# Side-chain swaps in a minibinder against a Bacillus metallo-hydrolase

The starting design was a 71-residue minibinder with no reliably predicted position on its target, an MBL fold metallo-hydrolase from Bacillus. All structures and outcomes described here were computed, and none was measured in the laboratory.

Target sequence: PRRISMAIDEKTSIPGLDGWSIIETPGHAQGHITLYRQSDGVLIGGDTLLAKISPNPLLEPPLPGMTERPKPQLQYNASLRKLEAYPISLVHSGHGPDFSGASQLIEKRLARQHERAMGVKQMLEEEGRLTVFDICKRLFPSAYQKELSLTISETVGQIDYLLELGEISAIEESAVLYSSSGVV

Starting binder sequence: QLRVRVYREDGEWYLEGPLDSGLSNRKLIAIYDLLREAGLDPQQAIFGIPPLRLSEEVAERIRAIIAAPDD

Co-folded model of the target and the binder:
């Protein structure tokens, strides 16, 4: 069929895709999946793995009926670590060229994101308590006006990551402020 | 549906809905700066749930920003 509309998860068997496993890889988008062929290690990577760019995990509001928003940077990191468990020989990406070396790329992406987050922690050590928007303006002083939703999403992602690690704390007053953990 | 609005209910002013719905970045930045100056949480305004209580002065200024023509 020319178009198929079907709810898909890791348990779904898709006609015409025998030999492929569905891997849920949220973080860029909540419903993102990749397809893995076990016979030769080919991954159809969608937007999760791109050779030259790291996709920006998008900030979204809570889903209907939920009280907490998703944390897309944490989901994306978990998706990357899930893919590390698969012997991947070749990636067909959603945008850009096919490539090999997925495991090394994943390690570099996780390390790079950690380094960026630790830069935010250092900013808080030097400047004290800041709001999300204060941090965003400092991280992206030239870009935030033109790319507001992307730069806020990036900023929130680094904050979520640092909170998960316990490297920063949230201080709730009339606004939520973030500060480096262990600095008084 | 999620629509940005400033409204009055029972004598109090509220901001509801995600601010990126249909507003230019210039307007959103102006609202974020205004909320910070007023001691309100710009992060809460991004999500818009629950509605953010506003003073009359802040509500009037946000409504003016929303209503201004886009350049």
């Amino acid at each position: 069929p020319r178009r198929i509309s079907m709810a898909i998860d890791e348990k779904t068997s898709i006609p015409g895709l025998d030999g492929w496993s569905i891997i849920e890889t949220p973080g860029h988008a909540q419903g993102h999946i990749t397809l893995y062929r076990q016979s030769d290690g080919v991954l159809i990577g969608g937007d999760t793995l791109l050779a030259k760019i790291s996709p920006n995990p998008l900030l979204e509001p809570p889903l209907p009926g939920m009280t907490e928003r998703p944390k897309p940077q944490l989901q994306y990191n978990a998706s990357l670590r899930k893919l590390e468990a698969y012997p991947i020989s070749l990636v067909h990406s959603g945008h850009g060229p096919d490539f090999s070396g997925a495991s090394q790329l994943i390690e570099k992406r996780l390390a790079r994101q950690h380094e960026r987050a630790m830069g935010v922690k250092q900013m808080l050590e030097e400047e004290g308590r800041l709001t999300v928007f204060d941090i965003c303006k400092r991280l992206f002083p030239s870009a935030y006006q033109k790319e507001l939703s992307l730069t806020i999403s990036e900023t929130v992602g680094q904050i979520d990551y640092l909170l998960e690690l316990g490297e920063i704390s949230a201080i709730e007053e009339s606004a939520v402020l973030y500060s480096s953990s262990g600095v008084v | 549906q999620l629509r940005v609005r400033v409204y009055r209910e029972d004598g109090e002013w509220y901001l509801e809905g995600p601010l990126d719905s249909g507003l230019s970045n210039r307007k959103l930045i102006a609202i974020y700066d205004l909320l910070r100056e007023a001691g309100l949480d710009p992060q809460q305004a991004i999500f818009g749930i629950p509605p953010l209580r506003l003073s009359e002065e802040v509500a009037e200024r946000i409504r003016a920003i929303i209503a201004a023509p886009d350049d």

Each variant was built from, and compared with, the best design up to that point, called the baseline. Swaps always refer to binder residues.

## 1. L28A/L54M

The predicted effect of L28A/L54M was positive, and this variant became the baseline. The binder now settled into a defined position, with A28, in its first helix, grazing target L148. M54, in a loop, made no lasting contact with the target. A smaller side chain at position 28 may have let the helix approach more closely, although the two swaps were not tested separately.

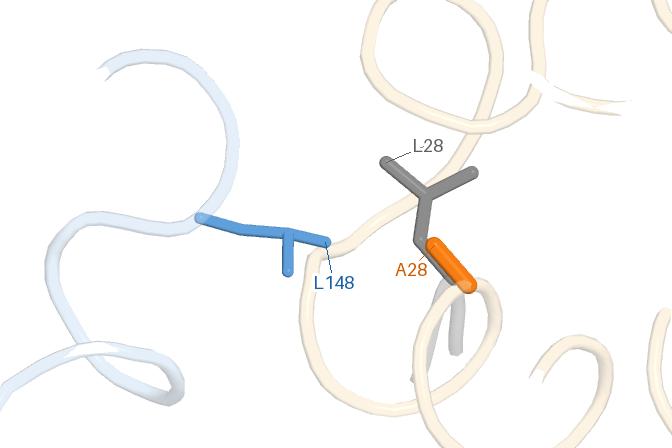
L28A beside target L148, with the old side chain in gray, the new one in orange and the target in blue. Dashes in these pictures mark polar contacts in a single prediction; only those that persist from model to model count as bonds in the text.

## 2. I29F/R36S/L40N

I29F/R36S/L40N had a strongly negative predicted effect and was discarded. In the baseline's first helix, I29 rested against target F133, Y144, Q145 and L148, while R36 lay against target T131 and D134 and formed a salt bridge with the latter. Binder loop residue L40 only brushed target S174 and A175.

The variant could no longer be placed reliably. Phenylalanine may have crowded the site that held isoleucine, and serine could not supply arginine's charge or reach, but the responsibility could not be assigned to one swap.

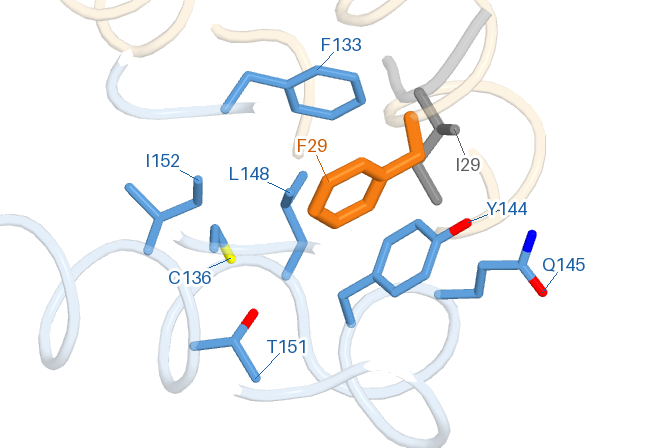
I29F among target F133, C136, Y144, Q145, L148, T151 and I152.

## 3. P42V

On its own, P42V produced a positive predicted effect and was carried forward. In the binder's second helix, proline had leaned on target F133, whereas valine met the neighbouring V132. Valine kept the contact nonpolar and restored the backbone amide hydrogen that proline lacks. The benefit may therefore have come from either a better fit or a change in the local backbone.

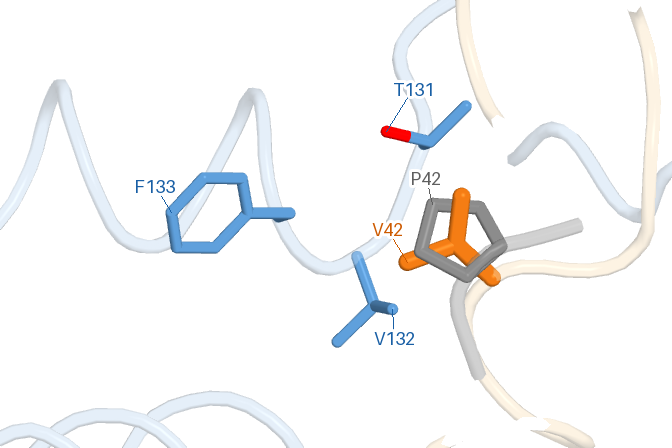
P42V next to target T131, V132 and F133.

## 4. G39Y/F47W

For G39Y/F47W the predicted effect was negative, so the baseline stood. The backbone of G39, in a binder loop, had hydrogen-bonded to target S174 and to the backbone of A175. Tyrosine kept only the bond to S174, perhaps because it restricted a loop conformation available to glycine. In the second helix, W47 covered the same target residues as F47, namely L59, E60 and P61, so its larger ring found no new partner.

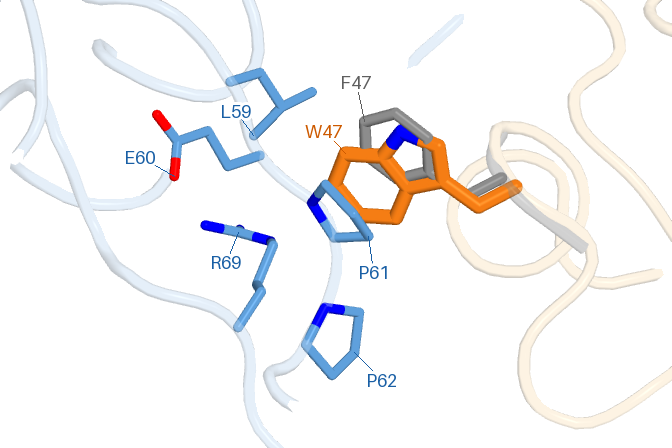
F47W against target L59, E60, P61, P62 and R69.

## 5. D20E/L40F

D20E/L40F was set aside after a strongly negative predicted effect. Binder loop residue D20 had sat against target L148 and S149, hydrogen-bonding to S149 through both backbone and side chain, while L40 had only skimmed the target. After the swaps, the binder's position became uncertain. Glutamate preserved the charge but may have overshot the serine, and a bulky ring at position 40 could equally have disturbed its own loop.

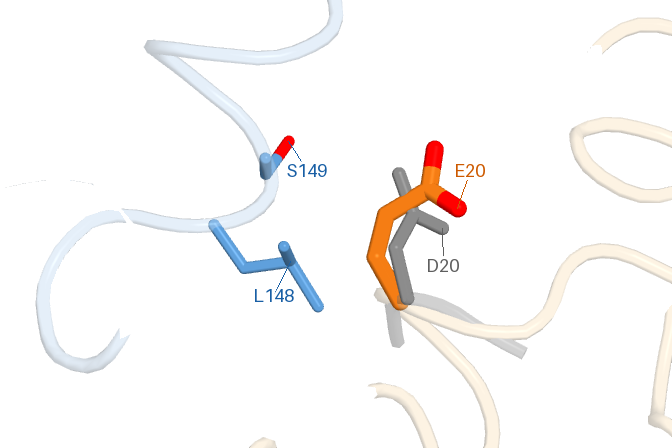
D20E near target L148 and S149.

## 6. N25Y/I29Y/F47Y

The predicted effect of N25Y/I29Y/F47Y was also strongly negative, and the baseline was retained. N25, in the binder's first helix, had touched target L148 and hydrogen-bonded to the backbone of Q145 and K146. Binder I29 had occupied the adjoining site by target F133 and Y144, and F47 had covered target L59 to P61.

With the tyrosines in place, no dependable arrangement emerged. Large rings at positions 25 and 29, a helical turn apart, plausibly kept the helix from seating, though the added hydroxyl at position 47 may have contributed.

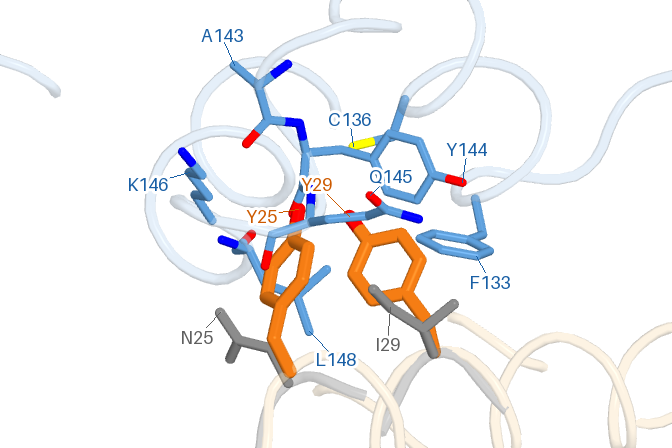
I29Y and N25Y, with the variant laid onto the earlier design's pose, beside target F133, C136, A143, Y144, Q145, K146 and L148.

## 7. D33Y/R36N

D33Y/R36N gave a negative predicted effect and was not kept. In the first helix, D33 and R36 had formed salt bridges with target K137 and D134, respectively. Y33 instead lay against target F133 and K137 and hydrogen-bonded to Y144. N36 hydrogen-bonded to target T131 and D134 and touched T131 and F133.

Elsewhere, binder Y32 reached target L148, and binder Q43 met target V156 and hydrogen-bonded to R69. Binder N25, however, lost target K146 and L148, and binder I29 lost target F133. The new neutral contacts apparently did not compensate for the missing charge pairs and the shift along the helix.

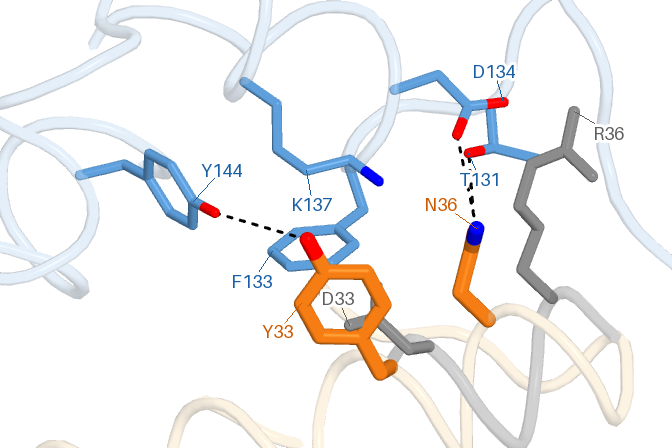
R36N and D33Y facing target T131, F133, D134, K137 and Y144.

## 8. L40M/V42F/F47V

With L40M/V42F/F47V the predicted effect was negative, leaving the baseline unchanged. M40 skimmed target S174 and A175 just as leucine had. F42 met target F133 in place of V132, while binder I46 picked up target V132 and binder Y32 picked up target L148. V47 held on to target L59 but no longer reached E60 or P61. That reduced coverage was a plausible cause, although the swap was not isolated.

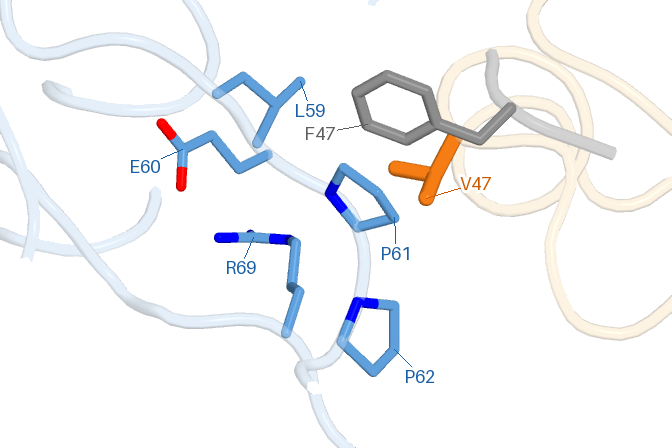
F47V beside target L59, E60, P61, P62 and R69.

## 9. D20L/I46Y

A negative predicted effect ruled out D20L/I46Y. Leucine at binder position 20 touched target L148 and I152 but gave up the hydrogen bonds to S149. In the second helix, I46 had contacted target L59 and I152, and tyrosine extended this to V132 and V156. Binder V42 lost target V132, and binder Y32 again gained target L148. Broader nonpolar contact was thus not enough, possibly because it came at the cost of polar anchoring and the fit of neighbouring residues.

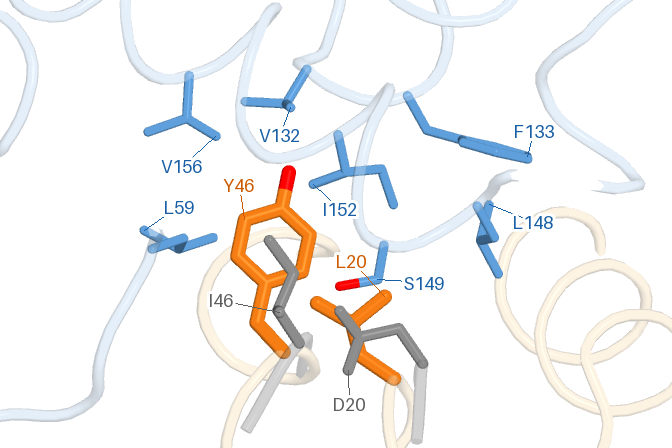
I46Y and D20L with target L59, V132, F133, L148, S149, I152 and V156.

## 10. I29W/Q43R

I29W/Q43R had a strongly negative predicted effect and was dropped. I29 had nestled among target F133, Y144, Q145 and L148, while Q43, in the second helix, had touched target V132 and hydrogen-bonded to Y178. The variant had no well-defined placement. Like phenylalanine and tyrosine before it, tryptophan may have been too large for position 29, but a long, charged arginine beside target V132 offered another explanation.

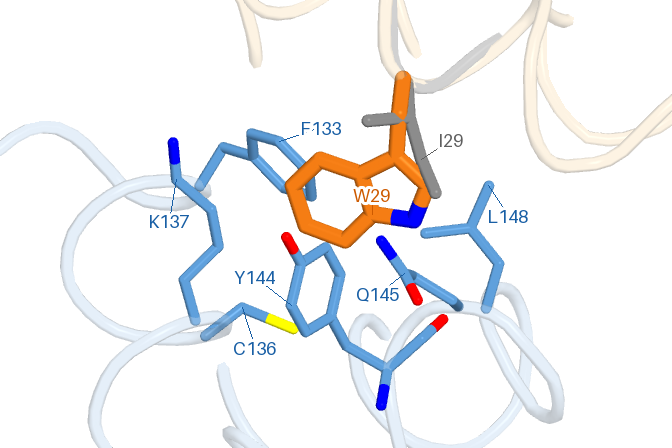
I29W, with the variant superimposed on the earlier design's pose, among target F133, C136, K137, Y144, Q145 and L148.

## 11. Y32F/F47V

The baseline also survived Y32F/F47V, whose predicted effect was negative. Y32, in the first helix, had rested on target F133 and I152. Phenylalanine kept both and added L148. V47 touched target L59 and P61 but not E60. The smaller side chain at position 47 may have covered this target loop less well, though a cost from removing the hydroxyl at position 32 could not be excluded.

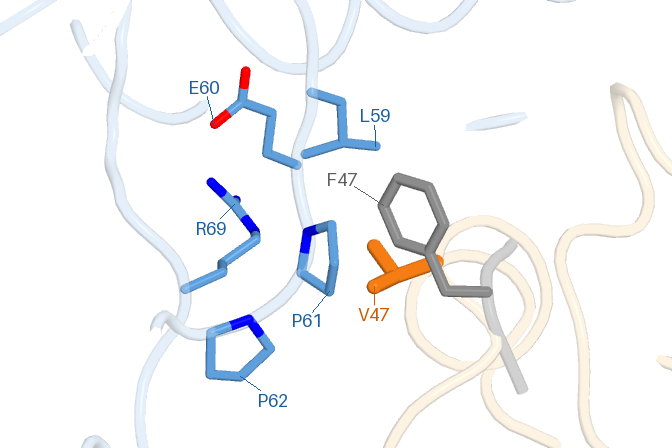
F47V alongside target L59, E60, P61, P62 and R69.

## 12. P18S/N25D/L35I

The predicted effect of P18S/N25D/L35I was strongly positive, and the variant became the new baseline. Neither binder position 18, in a loop, nor position 35, in the first helix, made persistent target contact before or after. D25 still touched target L148, but hydrogen-bonded to its backbone instead of that of Q145 and K146. A carboxylate is well suited to accepting a hydrogen bond from a backbone amide.

The wider interface also shifted. Binder L19 gained target I152, and binder D41 met target A175 and hydrogen-bonded to the backbone of V176. Meanwhile, binder V42 left target V132, binder F47 left target E60, and binder R36 lost its close packing with target D134 while keeping the salt bridge. The gain could have arisen from D25, from changes within the binder at positions 18 and 35, or from their combination.

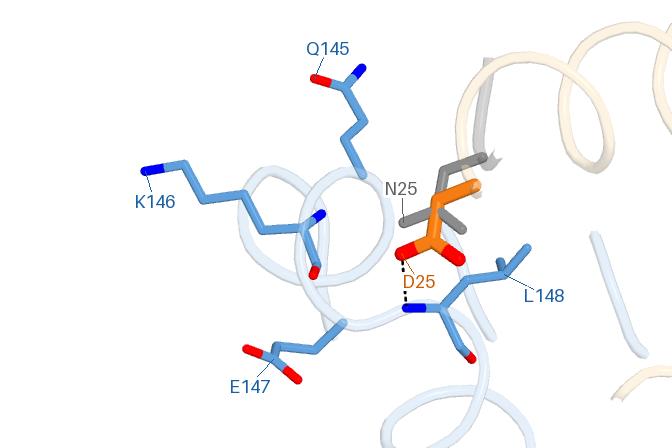
N25D beside target Q145, K146, E147 and L148.

## 13. I46L

The single swap I46L had a strongly negative predicted effect and was rejected. I46 had rested against target I152, and with leucine the binder could not be positioned with confidence. The two side chains are alike in size and hydrophobicity but branch at different carbons, which suggested that shape mattered here.

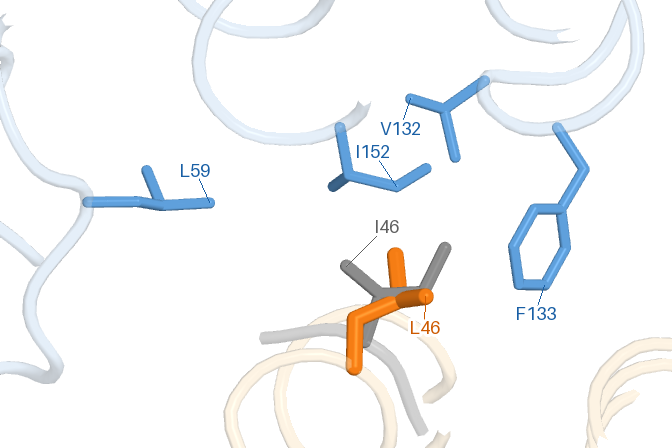
I46L near target L59, V132, F133 and I152.

## 14. I46V

For I46V, too, the predicted effect was strongly negative, and isoleucine stayed. Valine kept the branching but removed a carbon from the side chain that had met target I152, and the binder's placement again became unreliable. Together with the leucine result, this suggested a need for both reach and shape. Tyrosine had retained a defined position, albeit in an earlier baseline, so the site did not appear simply to exclude bulk.

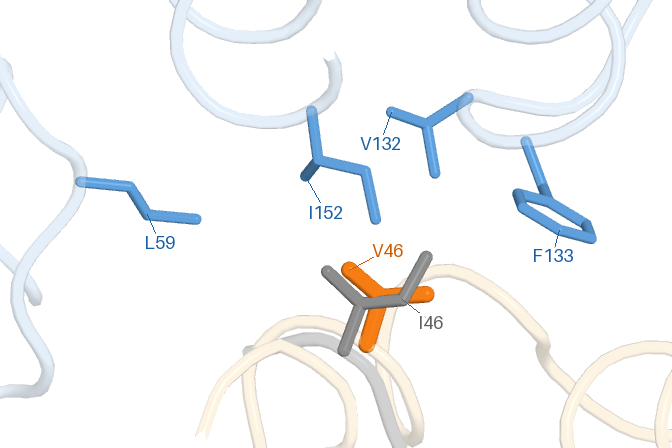
I46V, with the variant laid onto the earlier design's pose, near target L59, V132, F133 and I152.

## 15. D33E/L40M

D33E/L40M was not adopted, its predicted effect being strongly negative. D33 had formed the salt bridge with target K137, and L40 had lightly touched target S174 and A175. The variant had no trustworthy placement. Since methionine at position 40 had been compatible with a defined position in variant 8, suspicion fell on the extra length of glutamate. That comparison involved a different baseline and other swaps, however, so the inference remained tentative.

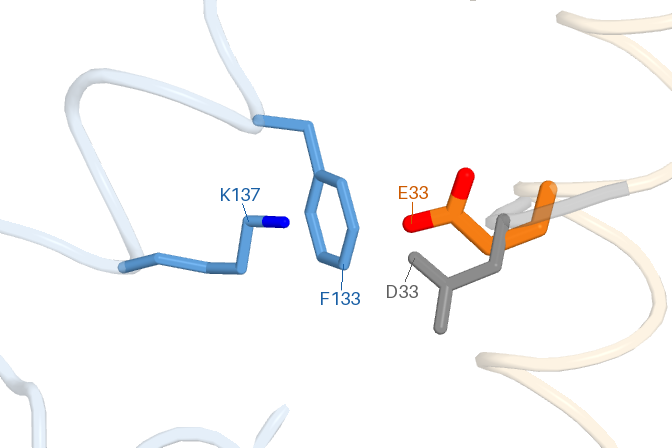
D33E facing target F133 and K137.

## The final design and what the target favored

The best design was variant 12, which carried P18S/N25D/L28A/L35I/P42V/L54M. It was predicted to be far better than the start and had a confidently modelled interface.

Final binder sequence: QLRVRVYREDGEWYLEGSLDSGLSDRKAIAIYDLIREAGLDVQQAIFGIPPLRMSEEVAERIRAIIAAPDD

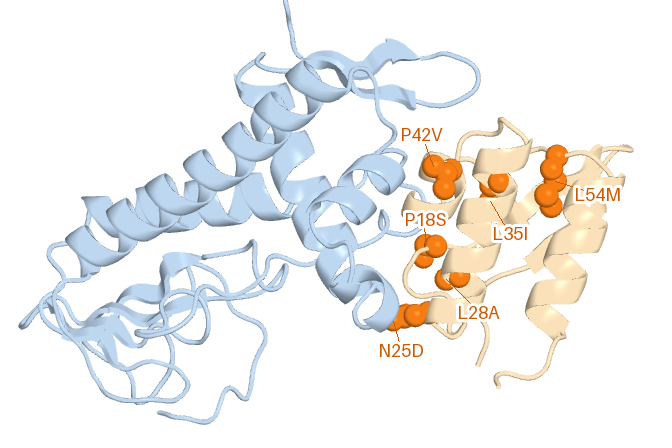
The whole final complex, with the target in pale blue, the binder in pale orange and the side chains that differ from the start as orange spheres.

The predictions favored a closely fitted nonpolar centre. In the binder's first helix, this meant isoleucine at position 29 against target F133, Y144, Q145 and L148, with tyrosine at 32 against target F133 and I152. In the second helix, it meant valine at 42 against target F133, isoleucine at 46 against target I152, and phenylalanine at 47 against target L59, R69 and V156. Binder loop residues extended this surface, with L19 meeting target L59, S149 and I152, and I49 meeting target P62.

Around that centre, the predictions favored complementary charges, with binder D33 opposite target K137 and binder R36 opposite target D134. Hydrogen bonds came from binder D25 and D41 to the target backbone at L148 and V176, from the backbone of binder G39 to target S174, and from binder Q43 to target Y178.

The clearest swaps to avoid were leucine and valine at binder position 46, each tested alone. Aromatic rings at 29 and any replacement at 20, 33, 36, 40 or 47 also appeared only in disfavored variants, though always alongside other swaps. Overall, the predictions favored precise side-chain shape and intact polar partners over added bulk.